# Nanobody substitutions against a Geomonas fibronectin type III domain-containing protein

The target is a fibronectin type III domain-containing protein from Geomonas sp. Red32.

Target sequence: MPKKNQQRPKRPLTTWLAGEQIPGLLAQTSAILGRVAAHDCYRPGQNPSAVDAILTSMAKGHATLNQAYLAVLGGDTSQTALRDETKAKLVMDVYHFGNWVEILGRDNPDAMLNTGYAPATWVARNMVPPLLRVTATGLRPSHGSHLRSMRIKFAGAKGVRSWELWWTASDPSVEGNWGFLKSGSTTKFEFDGLEPGRLYYFRIRGVNSRGPGPWSAVVSLRAI

Starting nanobody, numbered sequentially along the chain: QVQLVESGGGLVQAGGSLRLSCAASGYTSSINTYGWFRQAPGKEREGVAAMNIDYGLLLYADSVKGRFTISRDKGKNTVYLQMDSLKPEDTATYYCAANLRSDPKPTFAHWGQGTQVTVSS

Modelled complex:
């Protein structure tokens, strides 16, 4: 992979604007206006007059869009044109102020902090999923469709797409006794080849590119 | 299908406070937007406040900003409208509204039957 993307300066992320829904635009604009008003790099009177004009236009557009959107939600369709025109203007104002943030942020990293814009970084390859902190729950082992087989169903966790099943027929309090049995993307495991009469212990964890998450509670079932 | 039931309306003196509740039932986990609206006799229905859950967005009409607060108790599937510093002009029937993520977006699809608020001088 070429290294040039890793060397580009950070910039405020504005690509979301092209498809943004009105509630998201209002929420983001409110965050920008509130944070910029208290920001050392953007204090009123410290910006070029054209930038202060953009901020004024953003505040007016936010207020107008708020009222027009609420009116249309309640059925006043006479304000639909105002809502849509105000949205379009506000999108451009947010984009243009973002350009100013990028200009200041090239040589002043504090200008990029706490602006309400998410920084667009070239290191998107390094934006890995967060460490998994959730566990599988509701593990329910049962005998399978034939002798020497079992299945385990469980409740997955939001955002987890890969699961590992581990097992032991020995003391489950000893970590060295556990072994990998199976992995999969569904919330059900089926397996066979078990020794009849033997008590088996099971636990499940989610896995992503950052590594494994925490273990589930241990469950057990005797094979038949 | 979602059902909305308002409560908490009543008579209150000017300068007083009142809290309206909107209890949601049915497929409430799919609701992404709540709104409060009001209609005074002889006037058109007007928006008071709205909440978009997915964005954490709160919206208020200019006439109530700073006096009214919309909030939600996720555990009870209930949305509130706290009304402080009430004025006689706030007298109206107040309606709760909601949209599911699957509903058409320009207007609210689900409405309650309303609760009366009367502010005396």

Every structure and effect on binding described here was computed, not measured in an experiment.

## Round 1: Asn52Phe + Pro106Arg + Thr107Asn

This combination was predicted to boost binding and became the baseline. In the nanobody's CDR2, Asn52 had rested against target Pro23, and Phe52 reached Tyr69 as well. An aromatic ring suits these two ring-bearing helix residues, which may explain the gain, though it was not tested alone.

In CDR3, Arg106 made no lasting contact, Asn107 only grazed target Leu73, and Phe108 lost its backbone hydrogen bond to that residue.

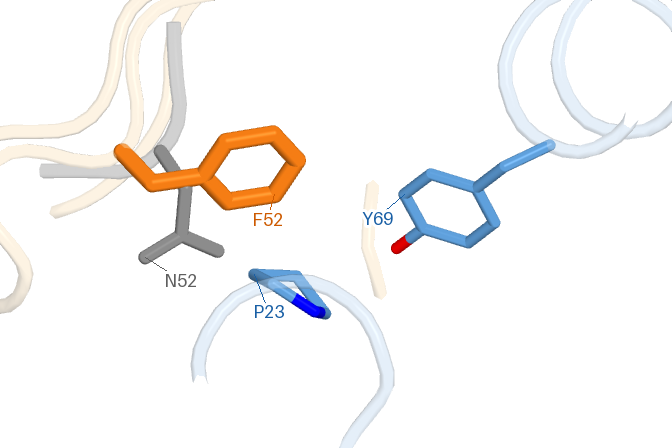
Asn52Phe beside target Pro23 and Tyr69, with the old side chain gray, the new one orange and the target's residues blue. The close-ups each come from a single predicted structure, whose polar contacts are dashed; only those that persist from model to model count as bonds in the text.

## Round 2: Phe52Met + Tyr55Ile + Leu59Asn + Phe108Arg

The variant ranked far worse and was dropped. It had no reliable docked position, so only the old contacts offer clues. Binder Leu59 had nestled among target Leu26, Asn66, Tyr69 and Leu70, and Phe108 had lain against Leu73. Polar and charged replacements probably suited these greasy surfaces poorly. The rings at 52 and 55, both touching target Pro23, also disappeared.

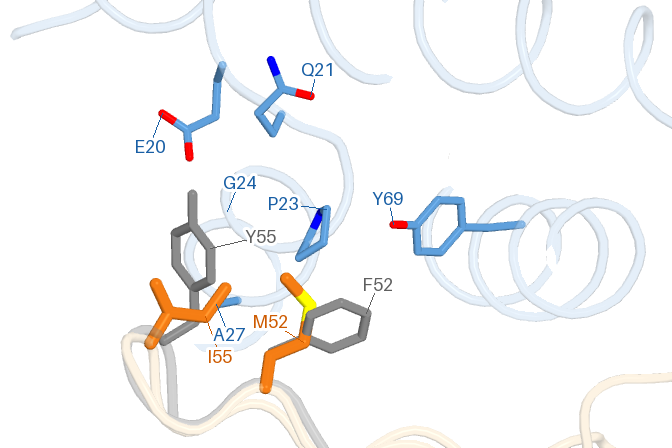
Tyr55Ile and Phe52Met, overlaid on the baseline pose near target Pro23, Gly24 and Tyr69.

## Round 3: Thr33Val + Phe52Asn + Tyr55Phe + Asn107Tyr

These substitutions were computed to be strongly unfavorable, and no convincing complex emerged. Restoring Asn52 removed the ring that spanned target Pro23 and Tyr69, while Tyr107 added bulk beside target Leu73. Either could have mattered, as could the hydroxyl lost at 55. Thr33, in CDR1, had made no steady contact.

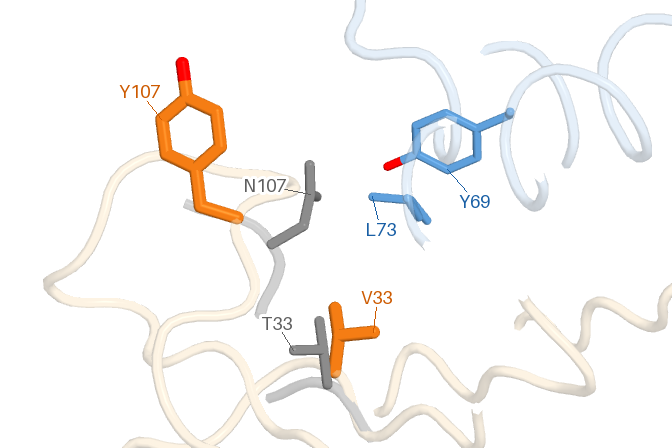
Asn107Tyr and Thr33Val, superimposed on the baseline pose with target Tyr69 and Leu73.

## Round 4: Asp54Thr + Leu57Ile

The pair ranked better and was carried forward as the baseline. Both sit in CDR2. Asp54 had brushed target Leu131, whereas Thr54 made no steady contact. Leu57 had touched target Pro23, Leu26 and Ala27, and Ile57 kept only Pro23.

The benefit may have come from the accompanying shift in pose. Binder Phe108 regained its backbone hydrogen bond to Leu73, and framework Trp111 settled against Gly74. Leu59 picked up Pro23 while leaving Asn66 and Leu70, and Tyr55 left Gly24.

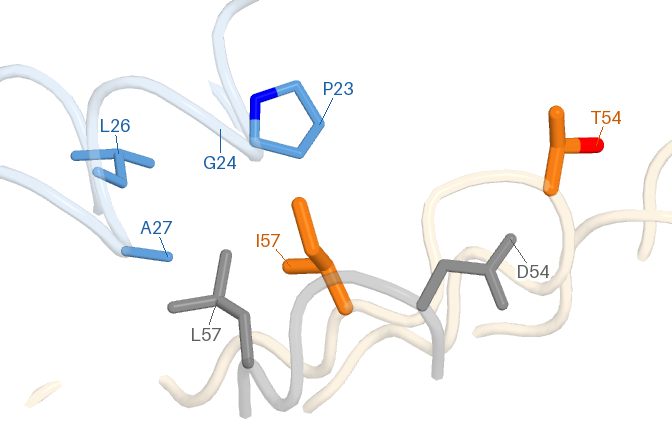
Leu57Ile and Asp54Thr, shown with target Pro23, Gly24, Leu26 and Ala27.

## Round 5: Tyr55Leu + Ile57Thr

Predicted binding was essentially unchanged, so the baseline stayed. Tyr55 had leaned on target Gln21, and Leu55 met Pro23 instead. Thr57, branched like isoleucine but more polar, kept its Pro23 contact, although Leu59 lost its own. Apparently this edge of the interface did not require an aromatic residue at 55.

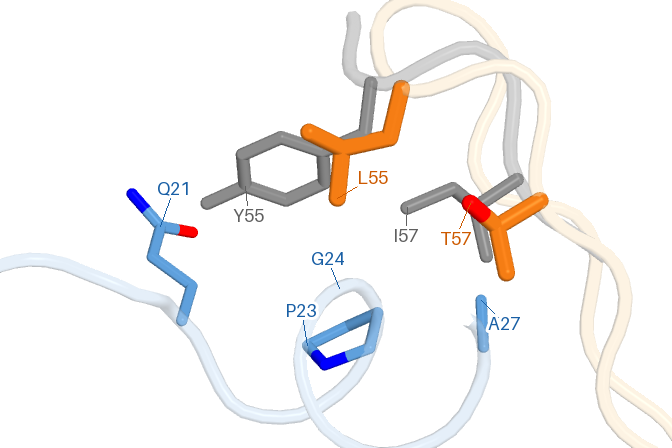
Tyr55Leu and Ile57Thr near target Gln21 and Pro23.

## Round 6: Leu59Phe + Arg106Phe

The two phenylalanines were predicted to diminish binding sharply, leaving no dependable pose. Binder Leu59 had fitted against target Pro23, Leu26 and Tyr69, where a broad, rigid ring may be too bulky. Arg106 had only skimmed target Val72, Leu73 and Arg83, but its replacement could also have contributed.

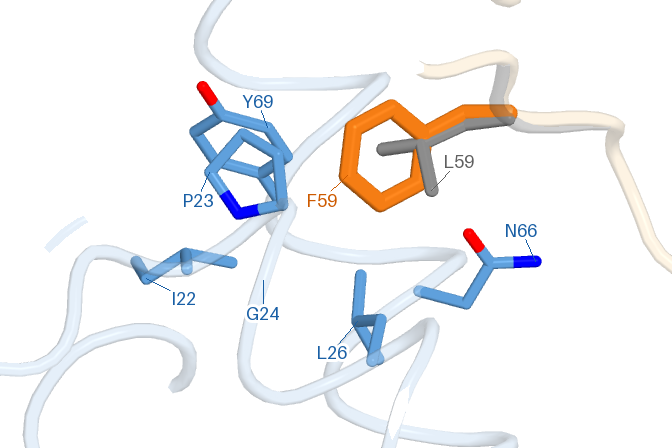
Leu59Phe, placed on the baseline pose among target Pro23, Leu26, Asn66 and Tyr69.

## Round 7: Phe52Trp + Tyr55Asn + Leu59Tyr + Asn107Asp

This set ranked far below the baseline and could not be docked with confidence. Trp52 and Tyr59 enlarged two side chains that shared target Pro23 and Tyr69, so crowding is plausible. Asp107 also put a charge where asparagine now lay against target Leu73, and Asn55 removed the ring that had met Gln21.

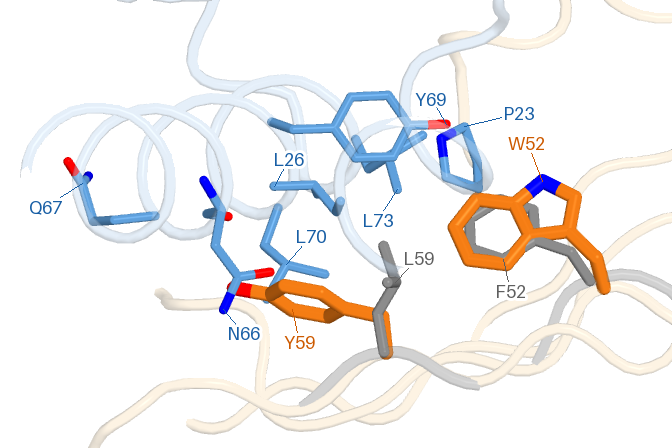
Leu59Tyr and Phe52Trp, overlaid on the baseline pose around target Pro23, Leu26 and Tyr69.

## Round 8: Tyr55Phe + Gly56Asp + Arg106Pro

The computed effect was strongly unfavorable, and the variant was set aside. The nanobody shifted, with Pro106 resting on target Val72 and Phe55 losing the Gln21 contact. Neither Gly56 nor Asp56 touched the target steadily. Replacing a flexible glycine might have strained CDR2, but the contacts alone do not explain so large a drop.

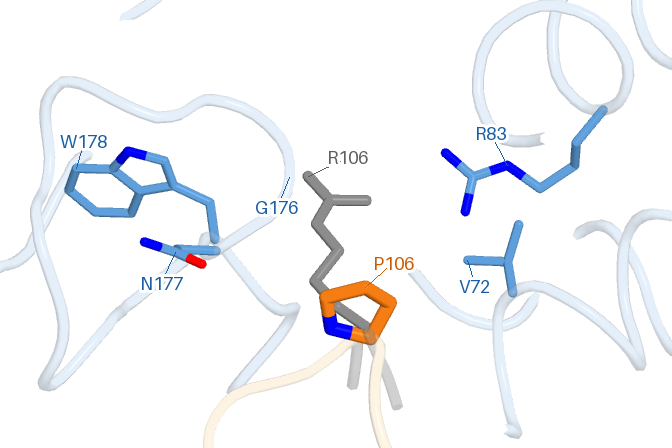
Arg106Pro, with the old binder laid onto the new pose near target Val72, Arg83 and Gly176.

## Round 9: Ile57Leu + Arg106Pro

Returning to these two starting residues ranked much worse. The pose moved: Leu57 added target Ala27 to its Pro23 contact, and Tyr55 regained Gly24, but Leu59 lost Pro23. Pro106 only grazed target Leu73 and Gly176. As in round 4, the design with the wider reach at 57 ranked lower, hinting that overall seating mattered more than extra contact there.

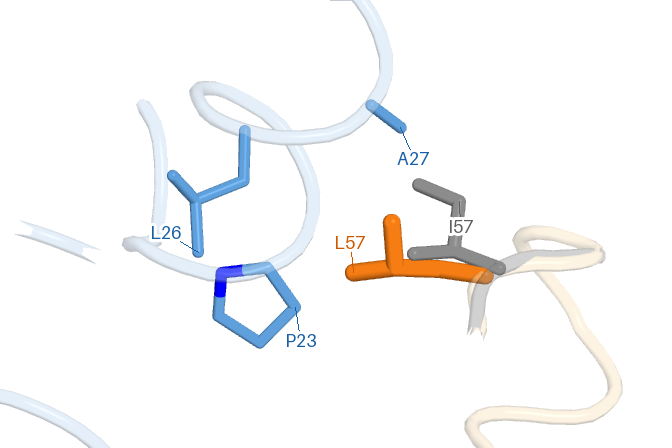
Ile57Leu beside target Pro23, Leu26 and Ala27, with the old binder fitted to the new pose.

## Round 10: Ala50Met + Phe52Leu + Leu59Met

These CDR2 substitutions were predicted to diminish binding greatly, and no credible pose was found. All were hydrophobic, which suggests that greasiness was not enough. Met50 needed more room than the alanine that had brushed target Leu70. Leu52 gave up the flat ring against Pro23 and Tyr69, and Met59 replaced a compact fork with a flexible chain.

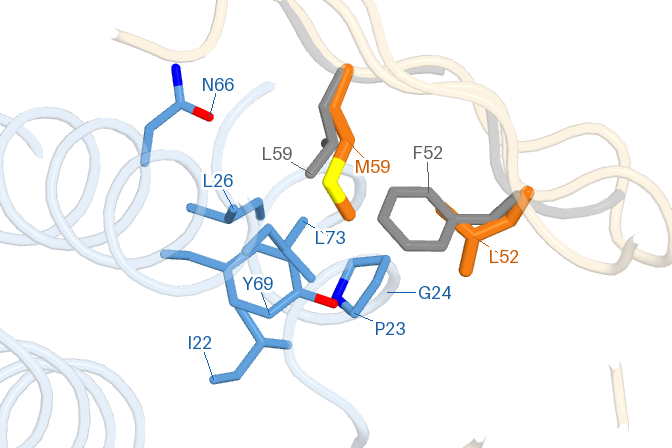
Leu59Met and Phe52Leu, superimposed on the baseline pose near target Pro23, Leu26 and Tyr69.

## Round 11: Arg106Pro + Asn107Thr

Restoring the original CDR3 ranked about level with the baseline, which was retained. In a shifted pose, Pro106 lay against target Val72, while Thr107 traded asparagine's firmer Leu73 contact for light touches on Val72, Leu73 and Gly75. Proline at 106 was therefore tolerable in this setting, so its effect in rounds 8 and 9, if any, probably depended on the other residues present.

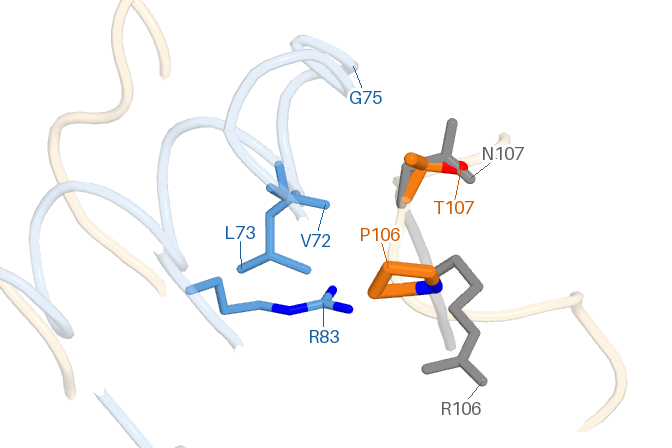
Asn107Thr and Arg106Pro near target Val72, Leu73 and Gly75, with the old binder laid onto the new pose.

## Round 12: Ile57Pro + Leu59Ile + Asn107Leu + Phe108Val

The variant ranked far worse and yielded no trustworthy complex. Both main patches were altered at once. Beside target Pro23, Pro57 restricted the binder's backbone and Ile59 moved the side-chain branch closer to it. At target Leu73, Leu107 replaced a polar residue and Val108 offered much less surface than phenylalanine. Their effects could not be separated.

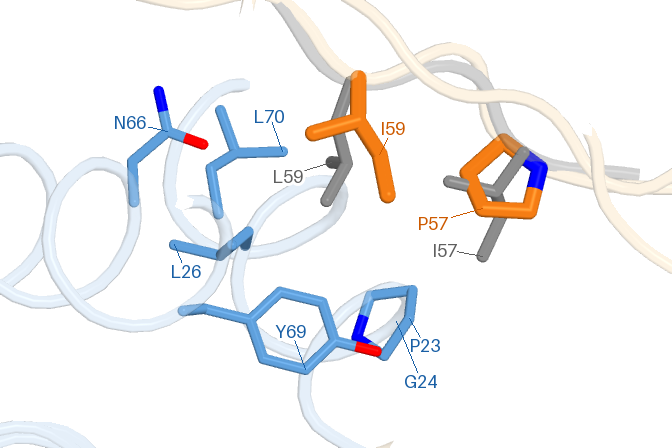
Leu59Ile and Ile57Pro, placed on the baseline pose by target Pro23, Leu26 and Tyr69.

## Round 13: Leu59Glu + Arg106Lys + Phe108Gly

A steep loss of binding was predicted, with no reliable pose. Glu59 brought a negative charge to the nonpolar patch of target Pro23, Leu26 and Tyr69, where burying it would probably be costly. Gly108 removed the side chain covering target Leu73 and may have loosened the backbone that hydrogen-bonded to it. Lys106 was the mildest change, preserving the positive charge.

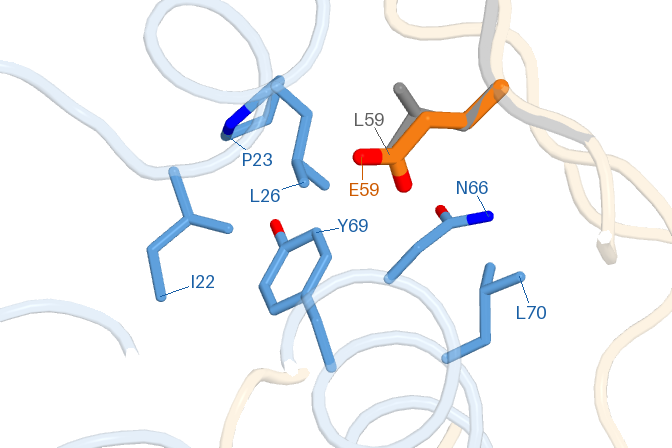
Leu59Glu, overlaid on the baseline pose among target Pro23, Leu26, Tyr69 and Leu70.

## Round 14: Tyr55Asp + Arg106Trp

This pair was computed to be highly unfavorable, and the docking became uncertain. The old contacts explain little, since Tyr55 had touched only target Gln21 and Arg106 had been peripheral. Asp55 may have been repelled by nearby target Glu20, or tryptophan may have been too large beside Leu73 and Arg83.

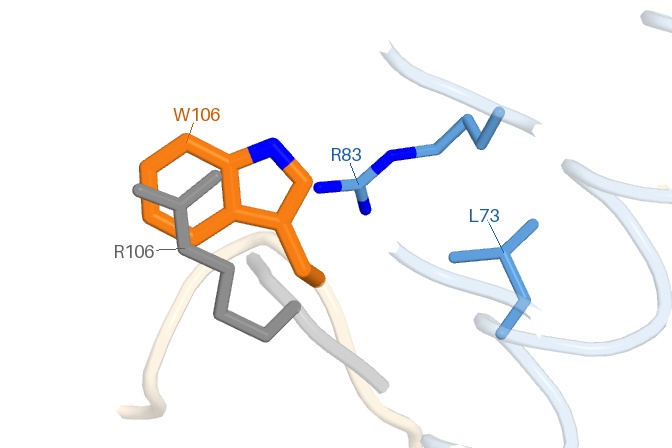
Arg106Trp, superimposed on the baseline pose next to target Leu73 and Arg83.

## Round 15: Leu59Val + Arg106Gly + Asn107Pro + Phe108Val

These substitutions ranked well below the baseline, a large drop with no convincing pose. The shorter Val59 may have fallen short of target Leu26 and Tyr69. In CDR3, adjacent glycine and proline could have reshaped the loop that hydrogen-bonded to target Leu73, while Val108 reduced the surface available to cover it.

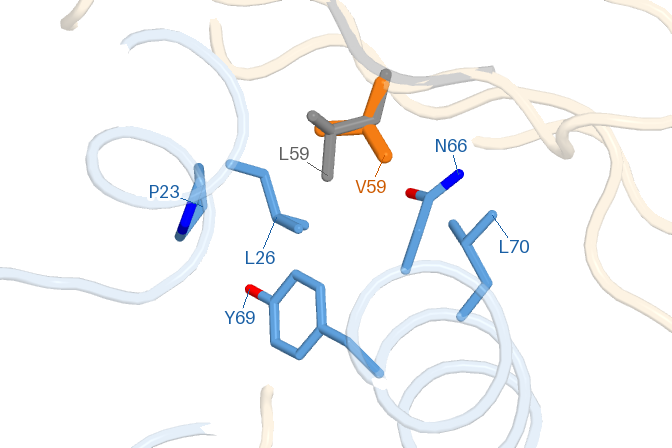
Leu59Val, placed on the baseline pose near target Pro23, Leu26 and Tyr69.

## Round 16: Thr33Val + Tyr55Asn + Asn99Leu + Ser102Asp

The combination was predicted to boost binding and became the baseline. Direct contacts explain little: Val33, Asn55 and Asp102 had no steady target partner, and Leu99 in CDR3 only brushed Leu73. The Gln21 contact at 55 disappeared.

As the pose shifted, binder Asn107 gained target Gly75 and framework Phe37 left Leu73. The gain may reflect a change in how the loops were held. Val33 and Asn55 had appeared in much poorer variants in rounds 3 and 7, so neither was harmful in every setting.

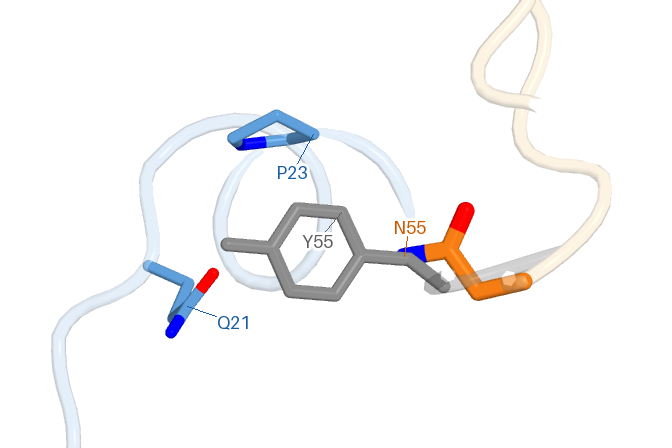
Tyr55Asn alongside target Gln21 and Pro23.

## Round 17: Phe52Leu + Ile57Val + Leu59Tyr + Arg106Asn

The variant ranked far worse, lacked a dependable pose and was not kept. Leu52 and Val57 trimmed the side chains covering target Pro23, while Tyr59 added bulk against Leu26 and Tyr69. These changes seem likelier causes than the loss of Arg106, which had only skimmed target Leu73.

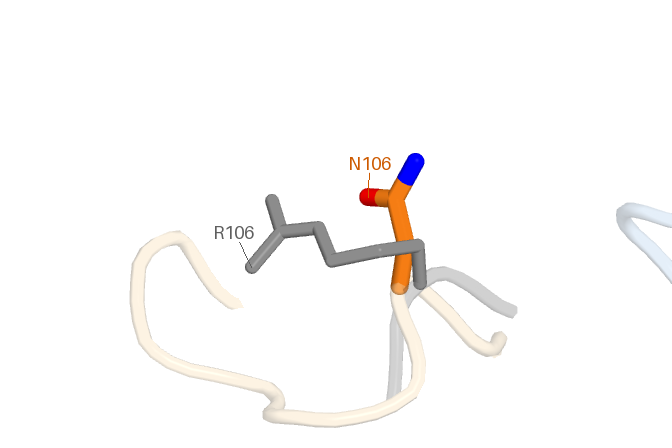
Arg106Asn, overlaid on the baseline pose, with no target residue close enough to be drawn.

## The final design and what the target favors

The round 16 design was the best overall. It ranked far better than the start, with a moderately confident predicted interface, and carried Thr33Val + Asn52Phe + Asp54Thr + Tyr55Asn + Leu57Ile + Asn99Leu + Ser102Asp + Pro106Arg + Thr107Asn.

Final nanobody: QVQLVESGGGLVQAGGSLRLSCAASGYTSSINVYGWFRQAPGKEREGVAAMFITNGILLYADSVKGRFTISRDKGKNTVYLQMDSLKPEDTATYYCAALLRDDPKRNFAHWGQGTQVTVSS

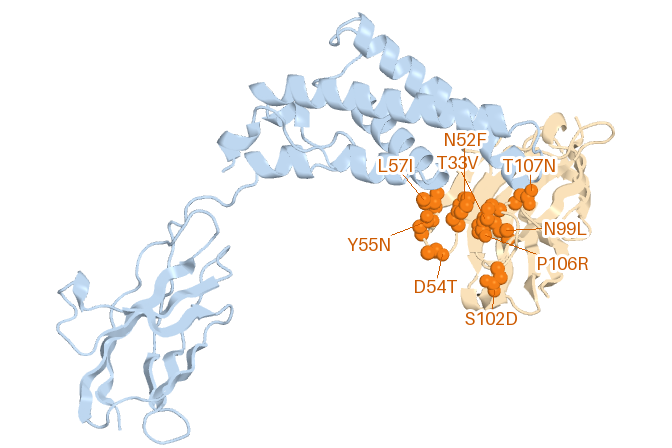
The final complex, with the target pale blue, the binder pale orange and side chains that differ from the start as orange spheres.

The predictions favored covering two mostly nonpolar patches on the target's helices. At the first, binder Phe52 spanned Pro23 and Tyr69, Ile57 touched Pro23, and Leu59 met Leu26 and Tyr69, with the Tyr60 backbone hydrogen-bonding to Asn66. At the second, binder Phe108 covered Leu73 and bonded to its backbone, Asn107 touched Leu73 and the loop residue Gly75, and framework Phe37 and Trp111 rested on Gly74.

The preferred side chains were phenylalanine at 52 and 108, leucine at 59, a branched residue such as isoleucine at 57, and a small, neutral polar one at 107. Position 55 could do without its ring, and 106 accepted arginine or, alongside Thr107, proline.

Above all, the predictions argued against replacing Phe52, Leu59 or Phe108, even with other hydrophobic residues, and against large aromatics at 106. Every such variant ranked far worse. Each also carried other substitutions, so these are consistent patterns rather than isolated effects.